# Fitting a nanobody to a DUF503 domain-containing protein

The site on this DUF503 domain-containing protein poses a mixed chemical problem. Along a helix and a neighbouring strand, acidic side chains lie close to aliphatic and aromatic ones. A binder must cover the nonpolar surface while compensating any charged or polar group that it takes away from water. All structures and binding outcomes here are computed rather than measured.

Target sequence: MIIGLLEIELYFPSSHSLKEKRKILHRIKDKIQKKYNVALAELDYLDKWQRSRLGFVTLNNNKNLIVSIFNKIITEIDFLAEGEITFHQVNFW

Starting nanobody (VHH): QLQLVESGGGLVQAGGSMRLSCAASGFGVIVSMGWHRQAPGKQRELVAKIRGDDTVYDDSVKGRFTISRDNTKNTVYLQMNSLKVEDTAVYYCAALVFRRGDYRYYWGQGTQVTVSS

A model of the two together, with the target as the first chain:
Amino acid sequence: MIIGLLEIELYFPSSHSLKEKRKILHRIKDKIQKKYNVALAELDYLDKWQRSRLGFVTLNNNKNLIVSIFNKIITEIDFLAEGEITFHQVNFW
Amino acid sequence: QLQLVESGGGLVQAGGSMRLSCAASGFGVIVSMGWHRQAPGKQRELVAKIRGDDTVYDDSVKGRFTISRDNTKNTVYLQMNSLKVEDTAVYYCAALVFRRGDYRYYWGQGTQVTVSS
């Protein structure tokens, strides 16, 4: 059993309120949860208009499959977010 | 490592058209490419992005701007039609690049687009 955690930090230059940020995050969450079996949450910067840290966790017997899912999640967030990925990190247990 | 070179900017009258080009060279796997713009006194904003055959546009340019790419040259284009004065900005090419297990954005130097009435 392998547990994977992906953390992504985002910057949203076009967001000028918490409401605008939440709309962007809702779209990201909906897209990701439709495609992938992961649990996700906002981990930091909850009160910041233009920043977020998202966490994605899943488990599998195959580490390479987890890596593939996380790479797909990264590219989906980049493509559909109205923002920039400023940092990402993957950990396994 | 990756270099982005924009071309095609300049002065155009409102209602006119202009085509921007951005050529990428260097190492890494280009995941996506796109155009951002920054008007005087404003923050940089996304204009259009392309990944494979998928495209995304800012609402303010839908129906007027078209992003496309030439896979053989690692080049992305922005066709801008029905230009408005509010399209005046510095336009930046950007690419998300995967290399050595890491994702990074690379940015061009920018090209000025000025739309006169």
């Amino acid at each position: 059993m392998i547990i994977g955690l992906l953390e992504i930090e985002l910057y949203f230059p076009s967001s000028h309120s918490l409401k605008e940020k939440r709309k962007i995050l809702h779209r990201i969450k909906d897209k990701i949860q439709k495609k992938y079996n992961v649990a996700l949450a906002e981990l930091d910067y909850l009160d910041k208009w233009q920043r977020s840290r998202l966490g994605f966790v899943t488990l599998n017997n195959n580490k390479n499959l987890i890596v593939s899912i996380f790479n797909k999640i990264i590219t989906e967030i980049d493509f559909l977010a109205e923002g920039e990925i400023t940092f990402h990190q993957v950990n396994f247990w | 490592q990756l270099q982005l070179v924009e071309s095609g900017g300049g002065l155009v009258q409102a209602g006119g058209s202009m085509r921007l080009s951005c050529a990428a060279s260097g190492f890494g796997v280009i995941v996506s490419m796109g155009w951002h713009r920054q008007a005087p006194g404003k923050q940089r904003e996304l204009v259009a992005k392309i990944r494979g055959d998928d495209t995304v546009y800012d609402d303010s340019v839908k129906g007027r701007f078209t992003i496309s790419r030439d896979n053989t040259k690692n080049t992305v284009y922005l066709q801008m039609n029905s230009l408005k004065v509010e399209d005046t900005a510095v336009y930046y090419c950007a690419a998300l690049v995967f290399r050595r297990g890491d994702y990074r954005y690379y940015w061009g130097q920018g090209t000025q687009v000025t739309v006169s009435s």

Numbering runs sequentially along each chain, without an antibody scheme. In the starting model, the target's helical Asp78 receives hydrogen bonds from binder Ser32 and Tyr105 and forms a salt bridge with binder Lys49. The nanobody's CDR2 loop surrounds target Phe79, while CDR3 spans helix and strand.

## S32H, T55F and L96Y

The binder receives S32H, T55F and L96Y, and the predicted outcome for binding is a decline. Binder Ser32 and Leu96 both meet target Asp78, while binder Thr55 only grazes target Phe79. Larger rings may crowd the helix, but the variant cannot be placed reliably, and no single replacement can be blamed.

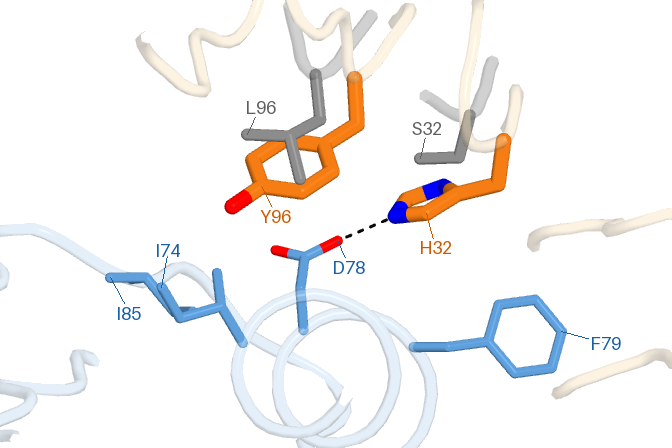
S32H and L96Y near target Ile74, Asp78, Phe79 and Ile85, with old side chains gray, new ones orange and target residues blue. Only one of the repeated predictions is pictured each time, with dashes for its possible hydrogen bonds; a bond that most other predictions lack is treated as absent in the text.

## D102P

In the presence of D102P, predicted binding appears diminished. Asp102, in CDR3, only brushes target His88, and the proline's contacts are uncertain. Proline restricts the backbone and lacks an amide hydrogen, so it may disturb the loop's shape.

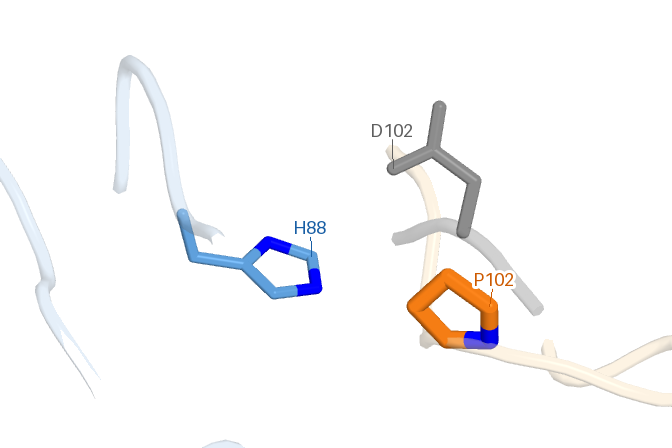
D102P beside target His88.

## V31N, K49N and D102N

In the V31N, K49N and D102N variant, the binder's modelled hold is weaker. No dependable structure emerges, but a neutral asparagine cannot reproduce binder Lys49's salt bridge to target Asp78. The changes at binder Val31, which rests on target Thr75, and at binder Asp102 may also contribute.

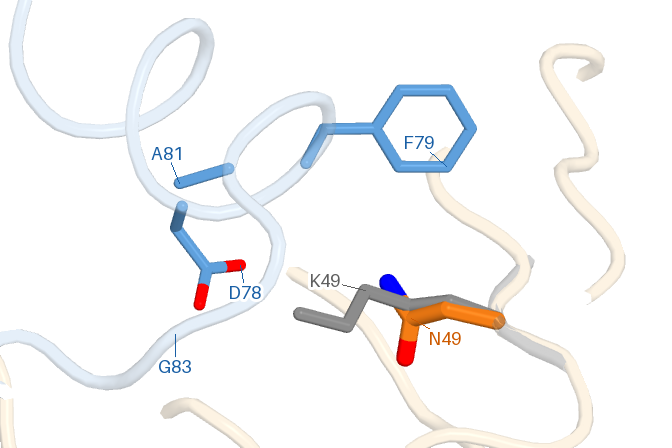
K49N, overlaid on the earlier pose, near target Asp78 and Phe79.

## Y105F

Here is what Y105F does to this binder: it lowers predicted affinity. Binder Tyr105 lies against target Asp78, Glu84 and Ile85, hydrogen bonding to Asp78 and the Ile85 backbone. Phenylalanine lacks only the hydroxyl, which suggests that this polar group matters, although the new geometry is unresolved.

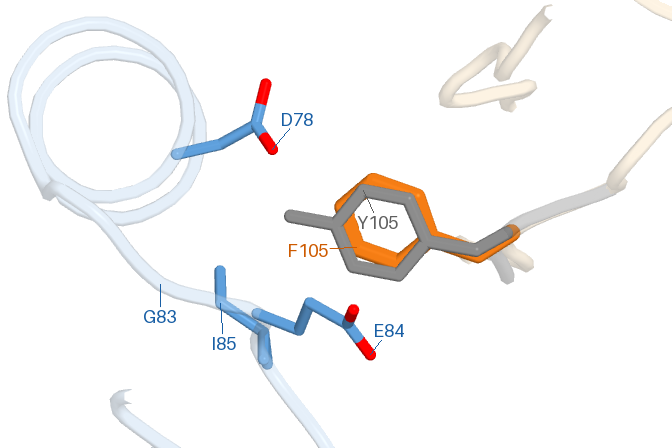
Y105F, overlaid on the earlier pose, near target Asp78, Glu84 and Ile85.

## I50L

The I50L variant is expected to bind less tightly than the best design so far. Ile50, in CDR2, hardly reaches target Phe79, and the leucine variant has no trustworthy placement. The contacts do not explain this result.

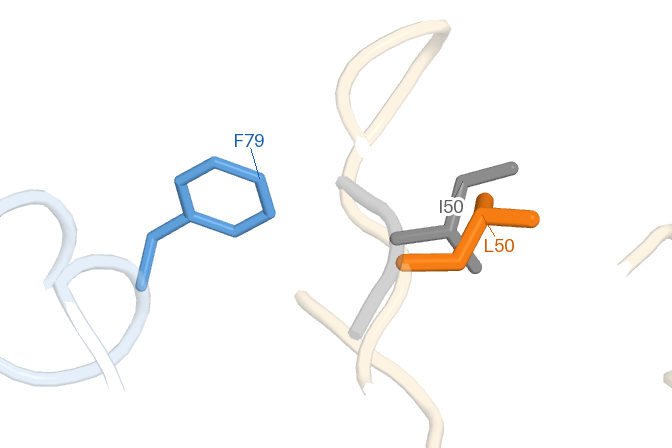
I50L near target Phe79.

## K49D, V56F and Y103N

The next change combines K49D, V56F and Y103N, and the computed outcome is a large decline. The new arrangement is uncertain, but K49D puts a negative charge where it probably repels target Asp78. Y103N removes a ring that covers target Ile74, Thr75 and His88, and V56F adds bulk beside target Phe79. The starting design remains the best so far.

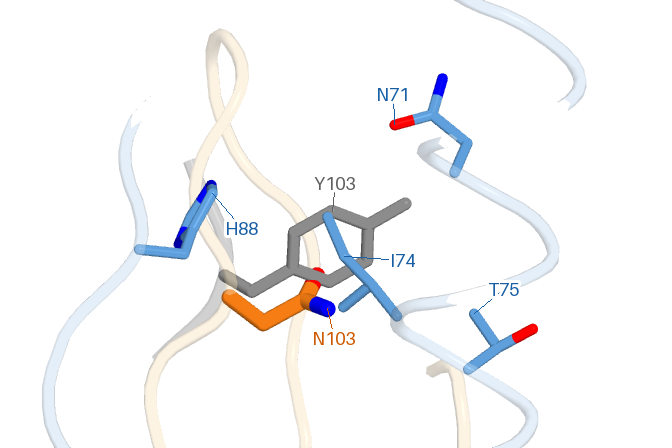
Y103N, overlaid on the earlier pose, near target Asn71, Ile74, Thr75 and His88.

## D102Q

With D102Q present, predicted binding appears enhanced, and the replacement is carried forward. Glutamine, like aspartate, only skims target His88, so its contacts offer no explanation. Removing a negative charge may help the binder approach an acidic site.

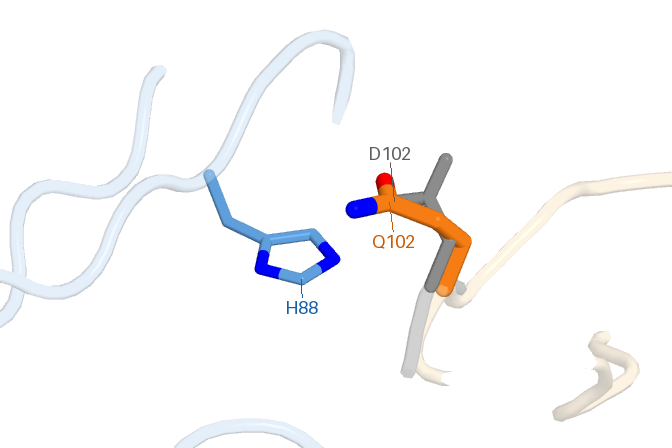
D102Q beside target His88.

## K49R, R51K and Y105L

In the K49R, R51K and Y105L variant, the predicted hold is much weaker. Beforehand, binder Lys49 pairs with target Asp78, and binder Arg51 with target Glu76 and the Thr75 backbone. The swaps preserve charge but alter reach, while leucine removes binder Tyr105's ring and hydroxyl. Their effects cannot be separated, and the new contacts are unknown.

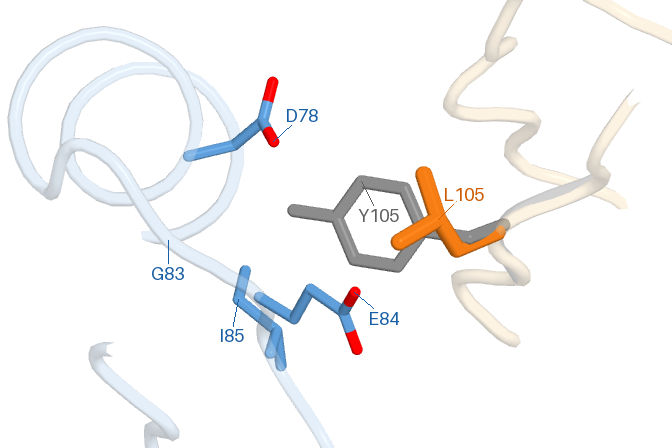
Y105L, overlaid on the earlier pose, near target Asp78, Glu84 and Ile85.

## L96F

L96F raises this binder's predicted affinity, and it joins D102Q in the best design so far. Leu96, in CDR3, leans on target Asp78, whereas phenylalanine also reaches target Ile74. The broader ring plausibly buries more of the helix's nonpolar surface.

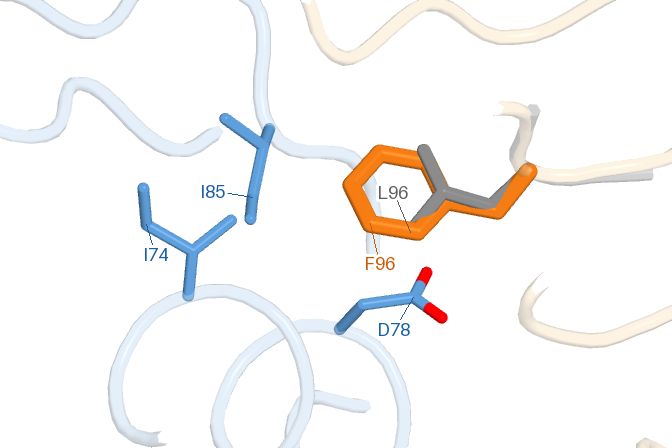
L96F near target Ile74, Asp78 and Ile85.

## S32T, D54R and Y103D

The S32T, D54R and Y103D variant is expected to bind far less tightly than the best design so far. Its placement is unclear, but aspartate seems a poor substitute for a ring lying on target Ile74. Binder Ser32's hydrogen bond to target Asp78 and binder Asp54's contact with target Phe79 may suffer too.

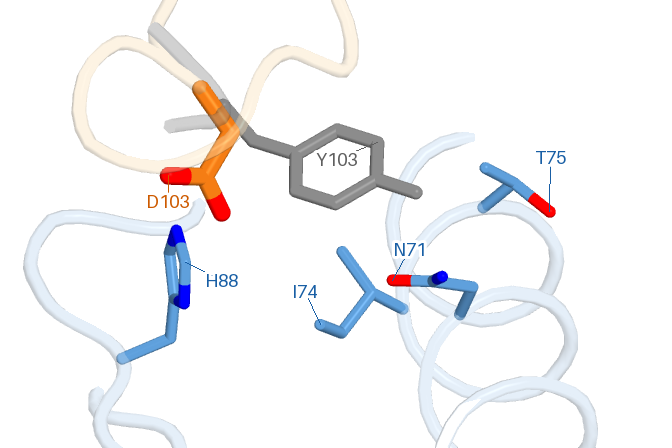
Y103D, overlaid on the earlier pose, near target Asn71, Ile74, Thr75 and His88.

## V56A, R99S and Y103F

The binder takes on V56A, R99S and Y103F, and the predicted outcome is an improvement, so all are kept. Binder Phe103 retains tyrosine's packing but loses the hydrogen bonds to target Asn71 and His88. Binder Ala56 scarcely reaches target Phe79, and binder Lys49 loses its salt bridge. Neither arginine nor serine at binder position 99 touches the target consistently. These contacts do not account for the gain.

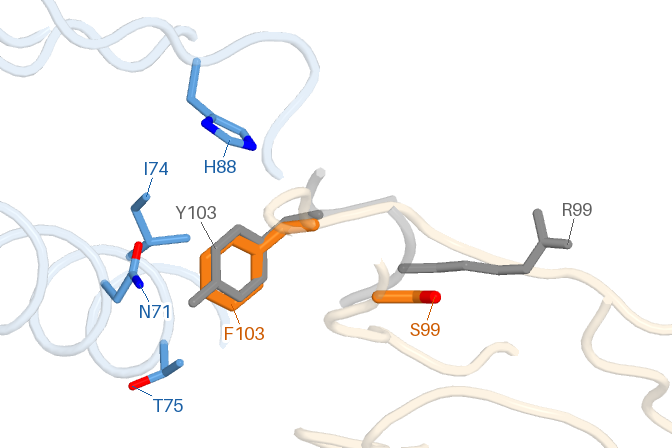
Y103F and R99S, with target Asn71, Ile74, Thr75 and His88.

## R51K, D58P and F96H

In the presence of R51K, D58P and F96H, modelled binding appears greatly diminished. Binder Lys51 stays against target Phe79 but lacks arginine's links to target Thr75 and Glu76. Binder His96 trades packing for a hydrogen bond to target Asp78, and D58P removes a faint contact with target Ser14. The nanobody shifts, gaining some contacts but losing its Ser32 hydrogen bond, so the cost may be spread across the interface.

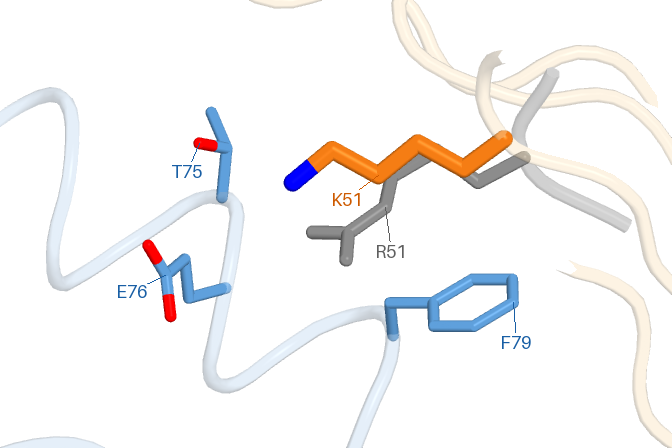
R51K near target Thr75, Glu76 and Phe79.

## K49W

In the K49W variant, the computed hold is much weaker. Tryptophan, like lysine, contacts target Asp78 and Phe79, but the nanobody moves. Hydrogen bonds disappear between binder Gln43 and target Tyr11, and between binder Tyr105 and the target's Ile85 backbone. The bulky, neutral ring probably fits only at the expense of contacts elsewhere.

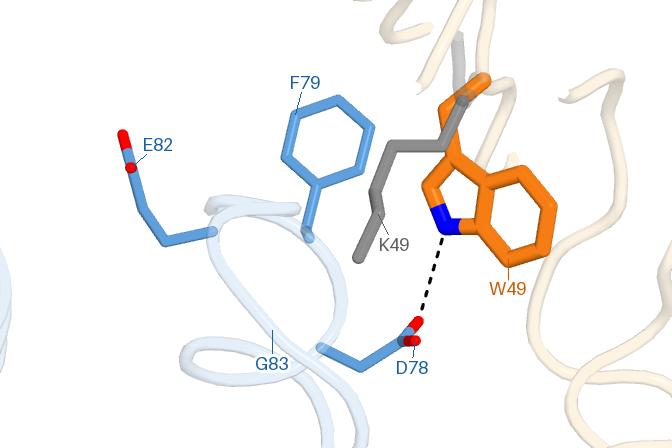
K49W near target Asp78, Phe79, Glu82 and Gly83.

## A56V, Q102Y and F103Y

Together, A56V, Q102Y and F103Y raise predicted affinity, and all are carried forward. Where binder Gln102 has no lasting contact, Tyr102 lies against target His88 and hydrogen bonds to its backbone. Binder Val56 again meets target Phe79, and binder Tyr103 recovers its bonds to target Asn71 and His88. The binder's Lys49 salt bridge returns, though its Tyr105 loses the bond to target Ile85. Any of these replacements may contribute to the gain.

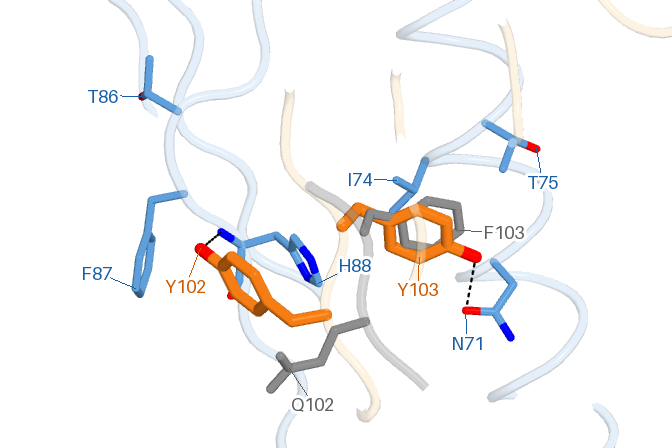
F103Y and Q102Y near target Asn71, Ile74, Thr75 and His88.

## Y102D, Y103H and Y105K

The Y102D, Y103H and Y105K variant is predicted to bind far less tightly than the best design so far. Binder Asp102 hydrogen bonds to target His88, and binder Lys105 forms a salt bridge with target Asp78. Binder His103 still touches the helix, but these positions no longer pack against target Glu84, Ile85 or His88. The new polar contacts apparently cannot replace aromatic coverage of the strand.

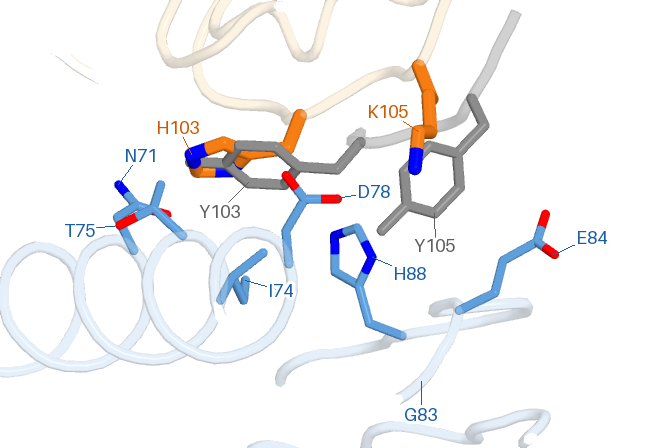
Y103H and Y105K near target Asn71, Ile74, Asp78, Glu84 and His88.

## V31Y, D54G and Y102E

V31Y, D54G and Y102E are introduced, and the predicted outcome is a steep decline. Binder Tyr31 keeps valine's contact with target Thr75, but binder Arg51 loses its bond to that residue's backbone. Binder Gly54 and Glu102 only graze target Phe79 and His88, respectively. Reduced packing and an unfavorable charge at position 102 are both plausible causes.

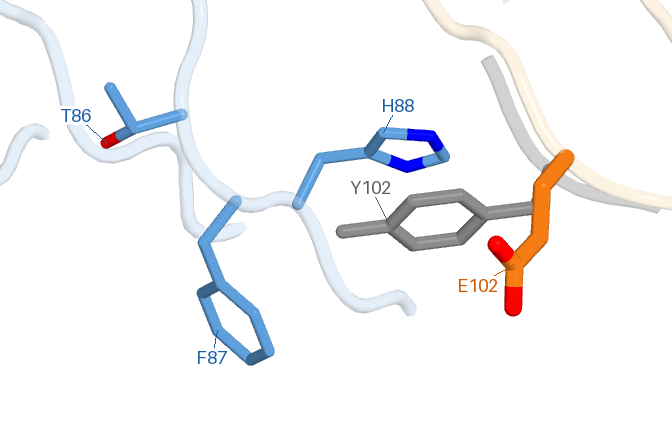
Y102E near target Thr86, Phe87 and His88.

## K49W, Y102M and Y103T

With K49W, Y102M and Y103T, computed binding appears sharply diminished, and no reliable complex emerges. The binder gives up its charged partner for target Asp78 and the rings beside target His88. K49W is costly alone in an earlier background, so it probably contributes here.

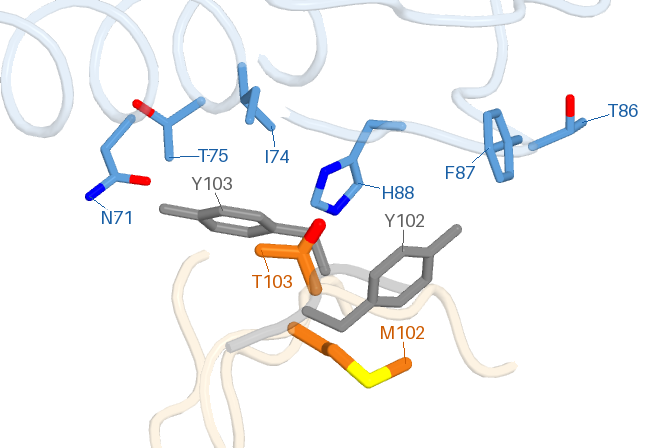
Y103T and Y102M, overlaid on the earlier pose, near target Asn71, Ile74, Thr75 and His88.

## The resulting design

The best design overall comes from the A56V, Q102Y and F103Y variant. It differs from the start by L96F, R99S and D102Y, is predicted to bind far better, and has a confidently modelled interface.

Final sequence: QLQLVESGGGLVQAGGSMRLSCAASGFGVIVSMGWHRQAPGKQRELVAKIRGDDTVYDDSVKGRFTISRDNTKNTVYLQMNSLKVEDTAVYYCAAFVFSRGYYRYYWGQGTQVTVSS

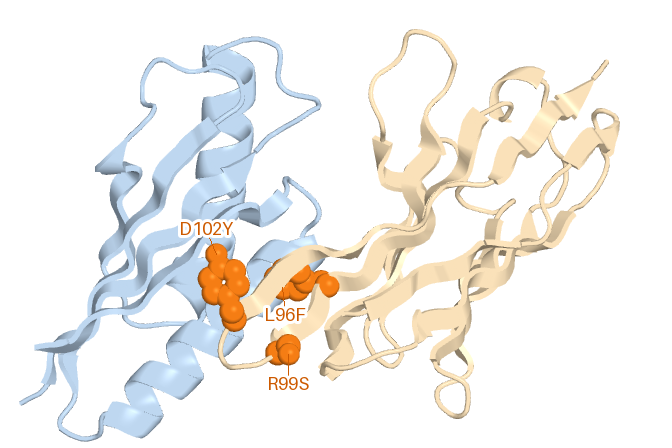
The final complex, with the target pale blue, the binder pale orange and side chains that differ from the start as orange spheres.

## What this target wants from a binder

The predictions favor polar partners around target Asp78: a small serine at binder position 32, lysine at 49 and tyrosine, with its hydroxyl, at 105. Single replacements support the last two most directly. Further along the helix, binder Arg51, Asp54 and Val56 surround target Phe79, although alanine at 56 is tolerated in one combination.

They also favor aromatic coverage from CDR3. Binder Phe96 reaches target Ile74, binder Tyr102 covers target His88, and tyrosine or phenylalanine at binder position 103 bridges helix and strand.

In the binder, the predictions argue against tryptophan at 49, leucine at 50, phenylalanine at 105, and proline or an acidic residue at 102. Small polar residues at 103 also look unfavorable, though that evidence comes only from combined replacements.